The target was a DUF1652 domain-containing protein from Pseudomonas, possibly a single domain of it. Its binding site combined beta strands, their neighbouring loops and one face of a helix. The binder was a nanobody (VHH).

Target sequence: MMTLGLCSLELRNIIECAFLPAHCTCTLAPDQSLTVQVTDPVTGQVELMVTGISTDRLNSSRAISVLISELRQDLEHNRTTFPHALAG

Starting nanobody: EVQLVESGGGLVKPGGSLRLSCAASGFTFSSYLMAWFRQAPGKEREFVSAIDRAGNTNYVDSVKGRFTISRDNAKNSLYLQMNSLRAEDTAVYYCAASRSNIVGPHYIDYWGQGTLVTVSS

Folding the sequences together gives this model.
């Protein structure tokens, strides 16, 4: 049986590792939601921050994979180097 | 018409405090994530702090423990209490609003005009 603390730590590690080499910090807010922050390791600037991610449905590897895929899409959208969008 | 109007900037000595305010109008304030960004001369605009619709707060590491973000949905106002100010905090501070729970340049829907904070001996 996994405890809440152990599940939270494992979940955060999985998410943080998904964004290497960028620096990703995943923290649990007081309301039990997740905040994901992705920082450019060269400039130190925050490239993406998503708050209020519900943890109630992050109870399977599929749900976690869907979340990571969505976060990667958001990160790519935020970056100014998206080739097609920059061409205008 | 959406407006975000910052106030409370000024000149302060290192170690001092300032409280920034942002008055919002033209949108449903309580439904937006609110944030502070800052831009020092010659640098890119950078994230400082955010407070989402549920009241969860987030900070860039360099200001944690010194800055406190808050919101008052009844007054459509966002605040930033800045304590223990340092020279590197000198910048124009901008109020920002996002209809999503995402903070990033592409996801900010509205920007204020900025208020200057100068930390100098």
């Amino acid at each position: 049986m996994m405890t809440l603390g152990l599940c939270s730590l494992e979940l955060r590690n999985i998410i943080e590792c998904a964004f290497l080499p960028a620096h990703c910090t995943c923290t649990l807010a007081p309301d039990q939601s997740l905040t994901v922050q992705v920082t450019d390791p060269v400039t130190g600037q925050v490239e993406l921050m998503v708050t209020g991610i519900s943890t109630d449905r992050l109870n399977s590897s599929r749900a976690i994979s869907v979340l990571i895929s969505e976060l990667r899409q958001d990160l790519e959208h935020n970056r100014t180097t998206f080739p097609h969008a920059l061409a205008g | 018409e959406v407006q975000l109007v910052e106030s409370g900037g000024g000149l302060v000595k290192p170690g001092g405090s300032l409280r920034l305010s942002c008055a919002a109008s033209g949108f449903t304030f309580s439904s937006y994530l609110m944030a502070w960004f800052r831009q020092a001369p010659g640098k890119e605009r950078e994230f400082v702090s955010a407070i989402d619709r549920a009241g969860n707060t987030n900070y860039v590491d360099s200001v944690k423990g010194r800055f406190t973000i808050s919101r008052d949905n009844a007054k459509n106002s966002l605040y930033l209490q800045m304590n223990s100010l340092r020279a590197e905090d000198t910048a124009v501070y901008y109020c920002a609003a996002s209809r999503s729970n995402i903070v990033g340049p592409h996801y900010i829907d509205y920007w204020g005009q900025g208020t200057l904070v100068t930390v100098s001996s």

Both chains were numbered sequentially, without an antibody numbering scheme. No experiment backed these structures or binding outcomes; all were predictions. Each design was built on and compared with the best so far, called the reference.

## Design 1

With N56K and P105Y, the binder was expected to bind less tightly. In CDR2, N56 had hydrogen-bonded to target D31 and rested against A29, whereas lysine only grazed that surface. In CDR3, Y105 reached target N78 and F82, but binder D52 lost its hold on target T51.

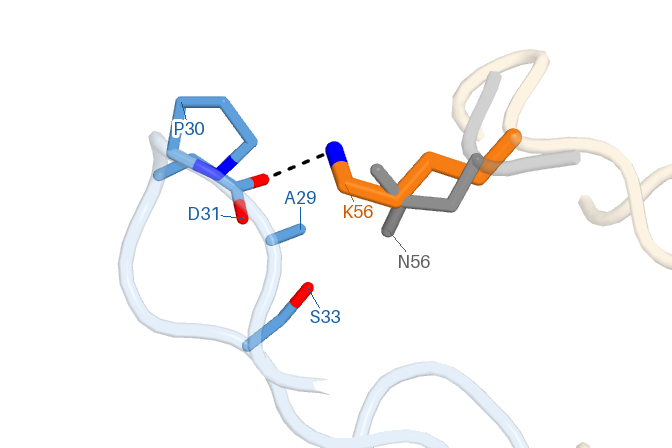
N56K, with the old side chain gray, the new one orange, and target A29, D31 and S33 blue. Throughout, dashed lines are the polar contacts of just the one model drawn; some don't hold up in repeat predictions, and the text doesn't count them.

## Design 2

The I102F/H106T mutant had diminished predicted binding. In CDR3, I102 had lain against target V50, and H106 against the target helix at H77 and N78. The mutant could not be placed reliably, leaving the cause open.

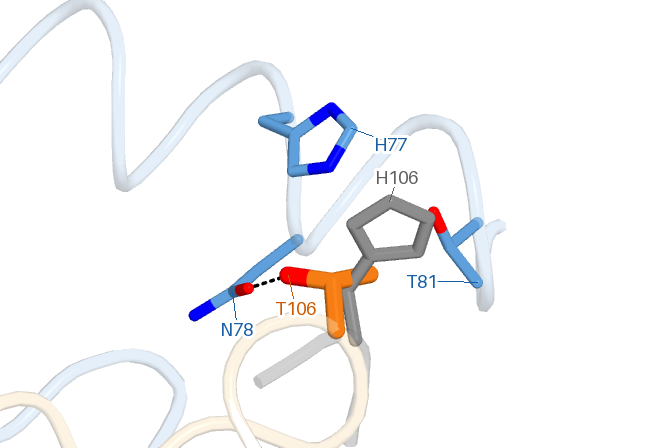
H106T beside target H77, N78 and T81.

## Design 3

The binder was altered by N56Y and Y107Q, and its modelled grip loosened. Both original side chains had made hydrogen bonds to target aspartates, N56 to D31 and CDR3's Y107 to D74. Losing these may have mattered, though no dependable structure emerged.

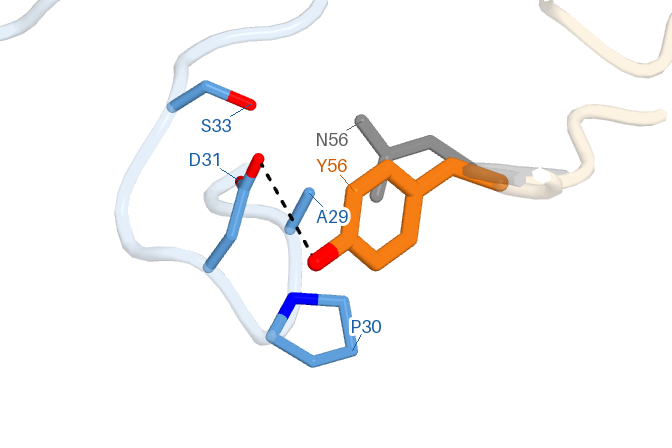
N56Y near target A29, P30 and D31.

## Design 4

With H106R and Y107F, the binder was expected to bind about as tightly, and the reference stood. R106 kept the helix contacts, reached target F82 and added a backbone hydrogen bond to N78. F107, lacking tyrosine's hydroxyl, lost the bond to target D74 but still lay along the helix.

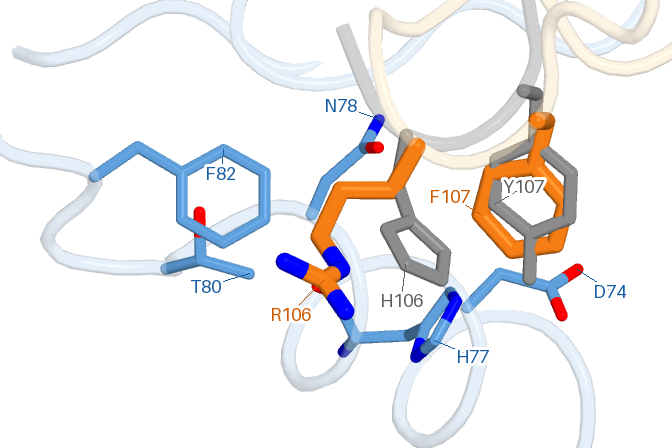
H106R and Y107F with target D74, H77, N78 and F82.

## Design 5

The H106G/Y107R mutant showed enhanced predicted binding and became the reference. Glycine gave up most of histidine's contact, while R107 formed a salt bridge with target D74 and hydrogen bonds to H77, N78 and the D74 backbone. Pairing opposite charges plausibly helped, but the two mutations were not separated.

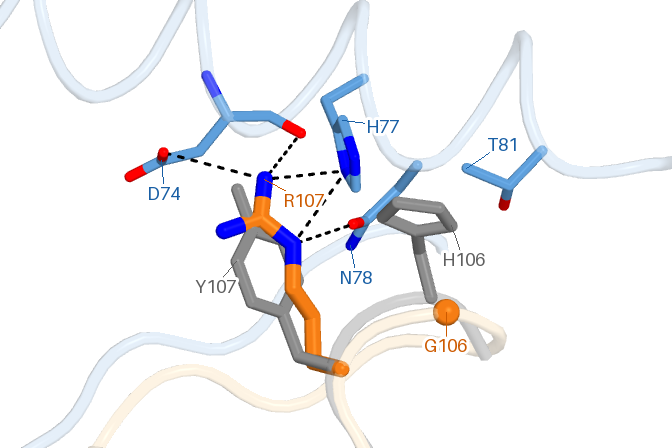
H106G and Y107R with target D74, H77, N78 and T81.

## Design 6

The binder received N58Q and G104N, and its computed grip loosened greatly. N58 in CDR2 had sat against target T35 and M49, while G104 in CDR3 had only brushed target N78. Both replacements were larger and may have crowded the interface, but no trustworthy complex was obtained.

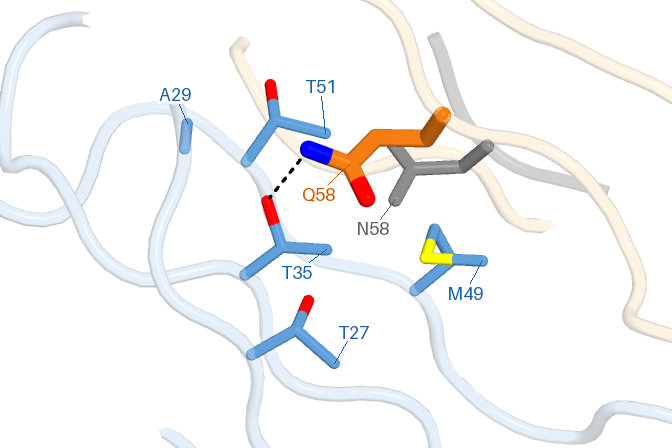
N58Q near target T35, M49 and T51.

## Design 7

With N101L and R107S, the binder was expected to bind far less tightly. N101 in CDR3 had paired backbone to backbone with target T51, and serine could not replace R107's salt bridge to target D74. The mutant's position on the target remained uncertain.

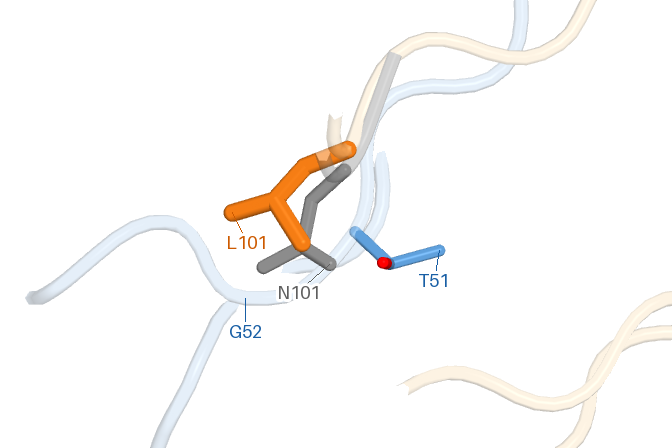
N101L beside target T51 and G52.

## Design 8

For the N58Y/N101D mutant, predicted binding was sharply diminished. A bulky ring replaced the small amide facing target T35 and M49, and a negative charge appeared beside target T51. Without a reliable model, neither could be singled out.

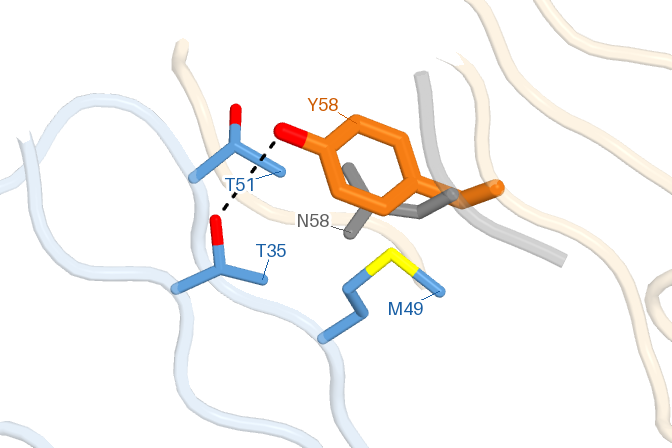
N58Y with target T35, M49 and T51.

## Design 9

The binder was changed by N101D and R107S, and its modelled grip weakened. D101 kept the backbone bond to target T51, but S107 made no lasting target contact. This differed from design 7 only at binder position 101, so aspartate appeared better tolerated there than leucine, perhaps because it resembles asparagine in shape and polarity.

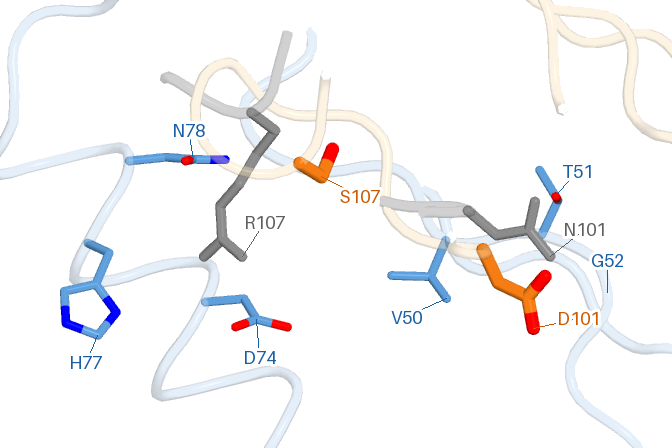
N101D and R107S with target T51, D74, H77 and N78.

## Design 10

With N58F and V103I, the binder was expected to bind much less tightly. Both original residues had touched target M49, N58 from CDR2 and V103 from CDR3, the latter also pairing with its backbone. Both mutations added bulk there, and no convincing arrangement was found.

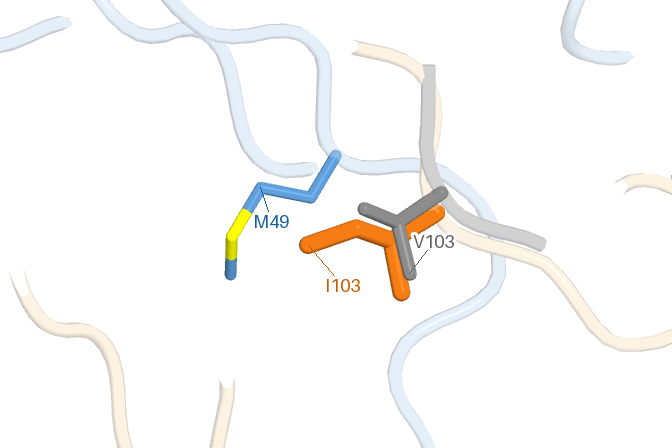
V103I beside target M49.

## Design 11

The N58S/P105D mutant had reduced predicted binding. The shorter S58 still touched target M49 but no longer T35, and D105 exchanged proline's contact with target N78 for one with F82. Removing proline may also have relaxed a useful bend in CDR3.

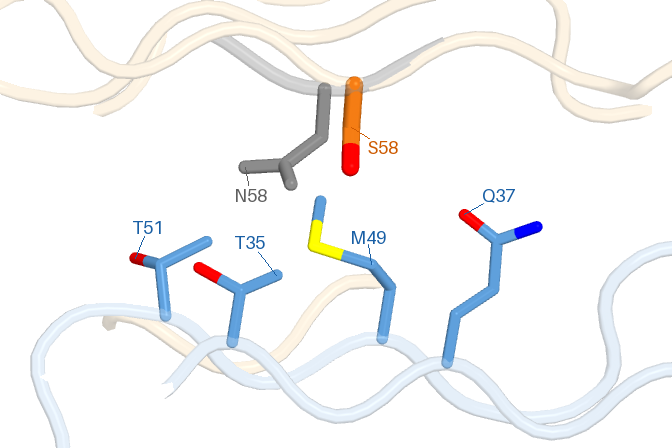
N58S near target T35, Q37 and M49.

## Design 12

The binder was altered by V103I and R107F, and its computed grip stayed about the same, leaving the reference unchanged. I103 preserved valine's contacts with target M49. F107 lost the salt bridge but lay against target D74, H77 and N78, while the backbone of binder G106 gained hydrogen bonds to the last two, possibly compensating.

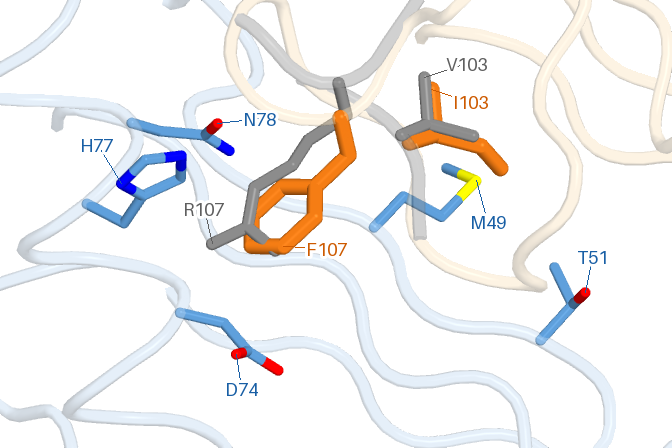
V103I and R107F with target M49, D74, H77 and N78.

## Design 13

With I102T and G104Y, the binder was expected to bind less tightly. T102 still met target V50, and Y104 reached target L48 and N78. However, binder R107 lost its packing against target H77 and its bond to the D74 backbone, suggesting that the new contacts came at a neighbour's expense.

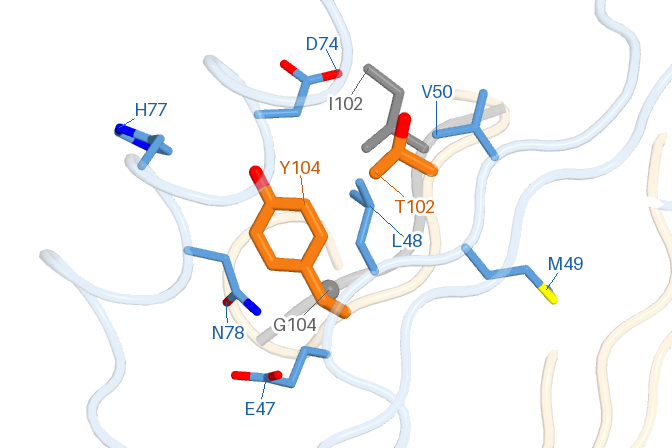
I102T and G104Y with target L48, V50, D74 and N78.

## Design 14

The I102K/R107F mutant showed greatly enhanced predicted binding and became the reference. K102 kept the contact with target V50 and added salt bridges to E70 and D74. Lysine suits such a spot, having a hydrocarbon stem and a positive tip. F107 lay against target L48, D74, H77 and N78, and binder G106 again bonded to the helix. Because R107F had brought no net gain alongside V103I in design 12, lysine was the likelier source of the improvement, perhaps in cooperation with phenylalanine.

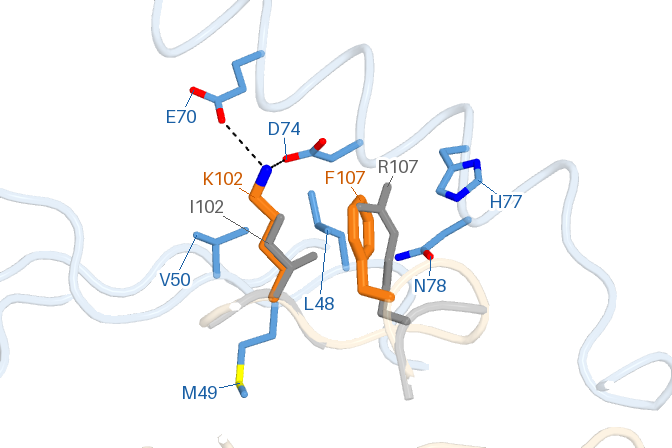
I102K and R107F with target L48, V50, E70, D74 and H77.

## Design 15

The binder received N58F and S98T, and its modelled grip loosened greatly. F58 touched target T35, M49 and T51, but its CDR2 neighbours D52 and N56 lost their hydrogen bonds to target T51 and D31. CDR3 position 98 made no steady contact before or after, so the ring seemed the likelier cause.

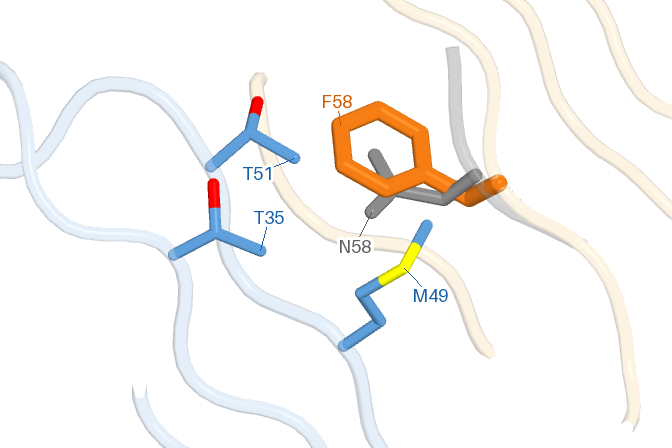
N58F with target T35, M49 and T51.

## Design 16

With G104H and P105Y, the binder was expected to bind far less tightly. H104 hydrogen-bonded to target N78, and both new rings touched target F82. Yet binder V103 and G106 lost their backbone bonds to the helix, suggesting that glycine and proline had supported a loop shape worth more than the added contacts.

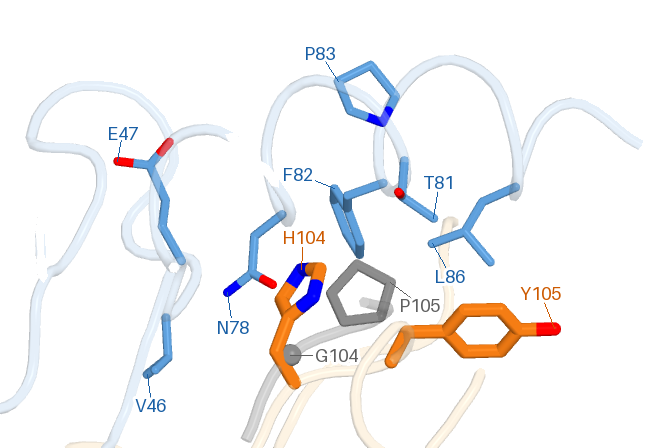
G104H and P105Y with target E47, N78, F82 and P83.

## Design 17

For the N101G/K102F mutant, predicted binding fell steeply. Glycine removed the side chain beside target T51, and phenylalanine could not form lysine's salt bridges to target E70 and D74. No reliable complex showed which loss mattered more.

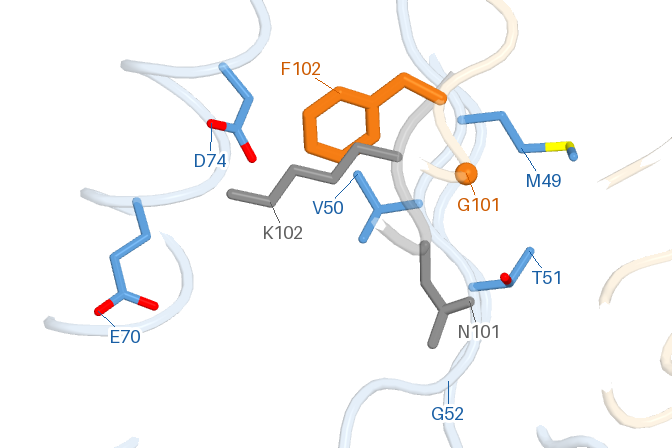
N101G and K102F with target V50, T51, E70 and D74.

## Design 18

The binder was changed by P105W and F107R, and its computed grip weakened greatly. P105 had rested against target N78 and P83, and F107 against target L48 and the helix. The new contacts were uncertain. Arginine had served at 107 before, so tryptophan's bulk or repulsion from binder K102 may have interfered.

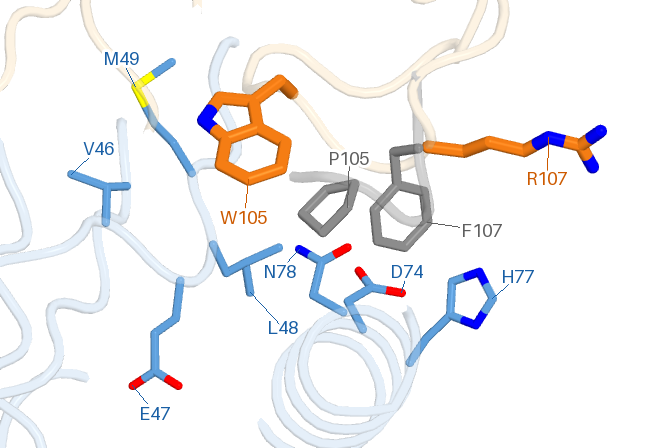
P105W and F107R laid onto the reference's pose, near target L48, D74, H77 and N78.

## Design 19

With V103I and P105D, the binder was expected to bind less tightly. I103 stayed paired with target M49 but lost the backbone bond to N78. D105 only skimmed target N78 and F82, giving up proline's closer fit against N78 and P83.

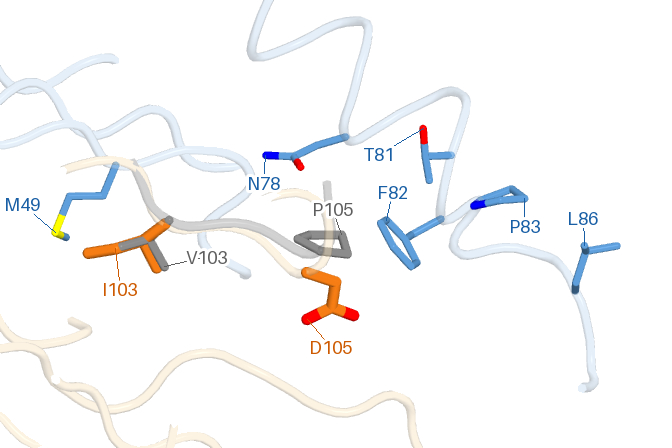
V103I and P105D with target M49, N78, F82 and P83.

## The overall picture

Design 14 ranked highest, carrying I102K, H106G and Y107F relative to the start. It was predicted to bind far better than the starting nanobody, with moderate confidence in its modelled interface.

Final nanobody: EVQLVESGGGLVKPGGSLRLSCAASGFTFSSYLMAWFRQAPGKEREFVSAIDRAGNTNYVDSVKGRFTISRDNAKNSLYLQMNSLRAEDTAVYYCAASRSNKVGPGFIDYWGQGTLVTVSS

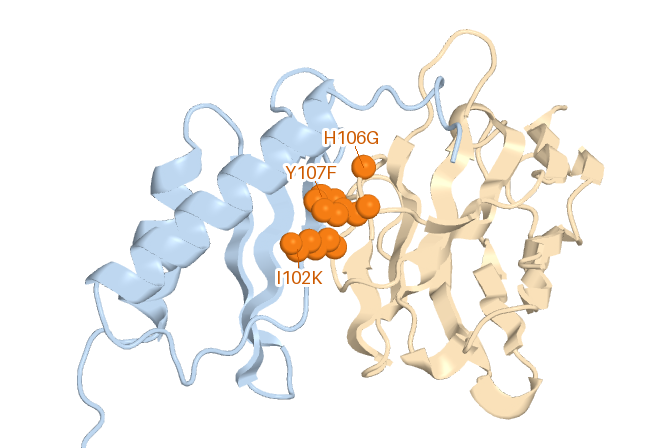
The whole final complex, with the target pale blue, the binder pale orange and the side chains that differ from the start as orange spheres.

The predictions favored a CDR3 that engaged both strand and helix. Binder N101 and V103 paired with the target backbone at T51 and M49. A long, positive side chain at binder position 102 covered target V50 and reached E70 and D74, while an aromatic ring at 107 lay against target L48 and the helix, beside a glycine at 106 bonding through its backbone. In CDR2, compact polar residues were preferred, with D52, N56 and N58 meeting target T51, D31 and M49, respectively. Framework F47 added packing against target V46 and M49.

Since mutations came in pairs, individual preferences remained inferences. The predictions disfavored every design that replaced binder N56, N58, N101, G104 or P105. They argued especially against larger side chains at 58, and against bulk at 104 and 105 that gained contact at the cost of existing hydrogen bonds.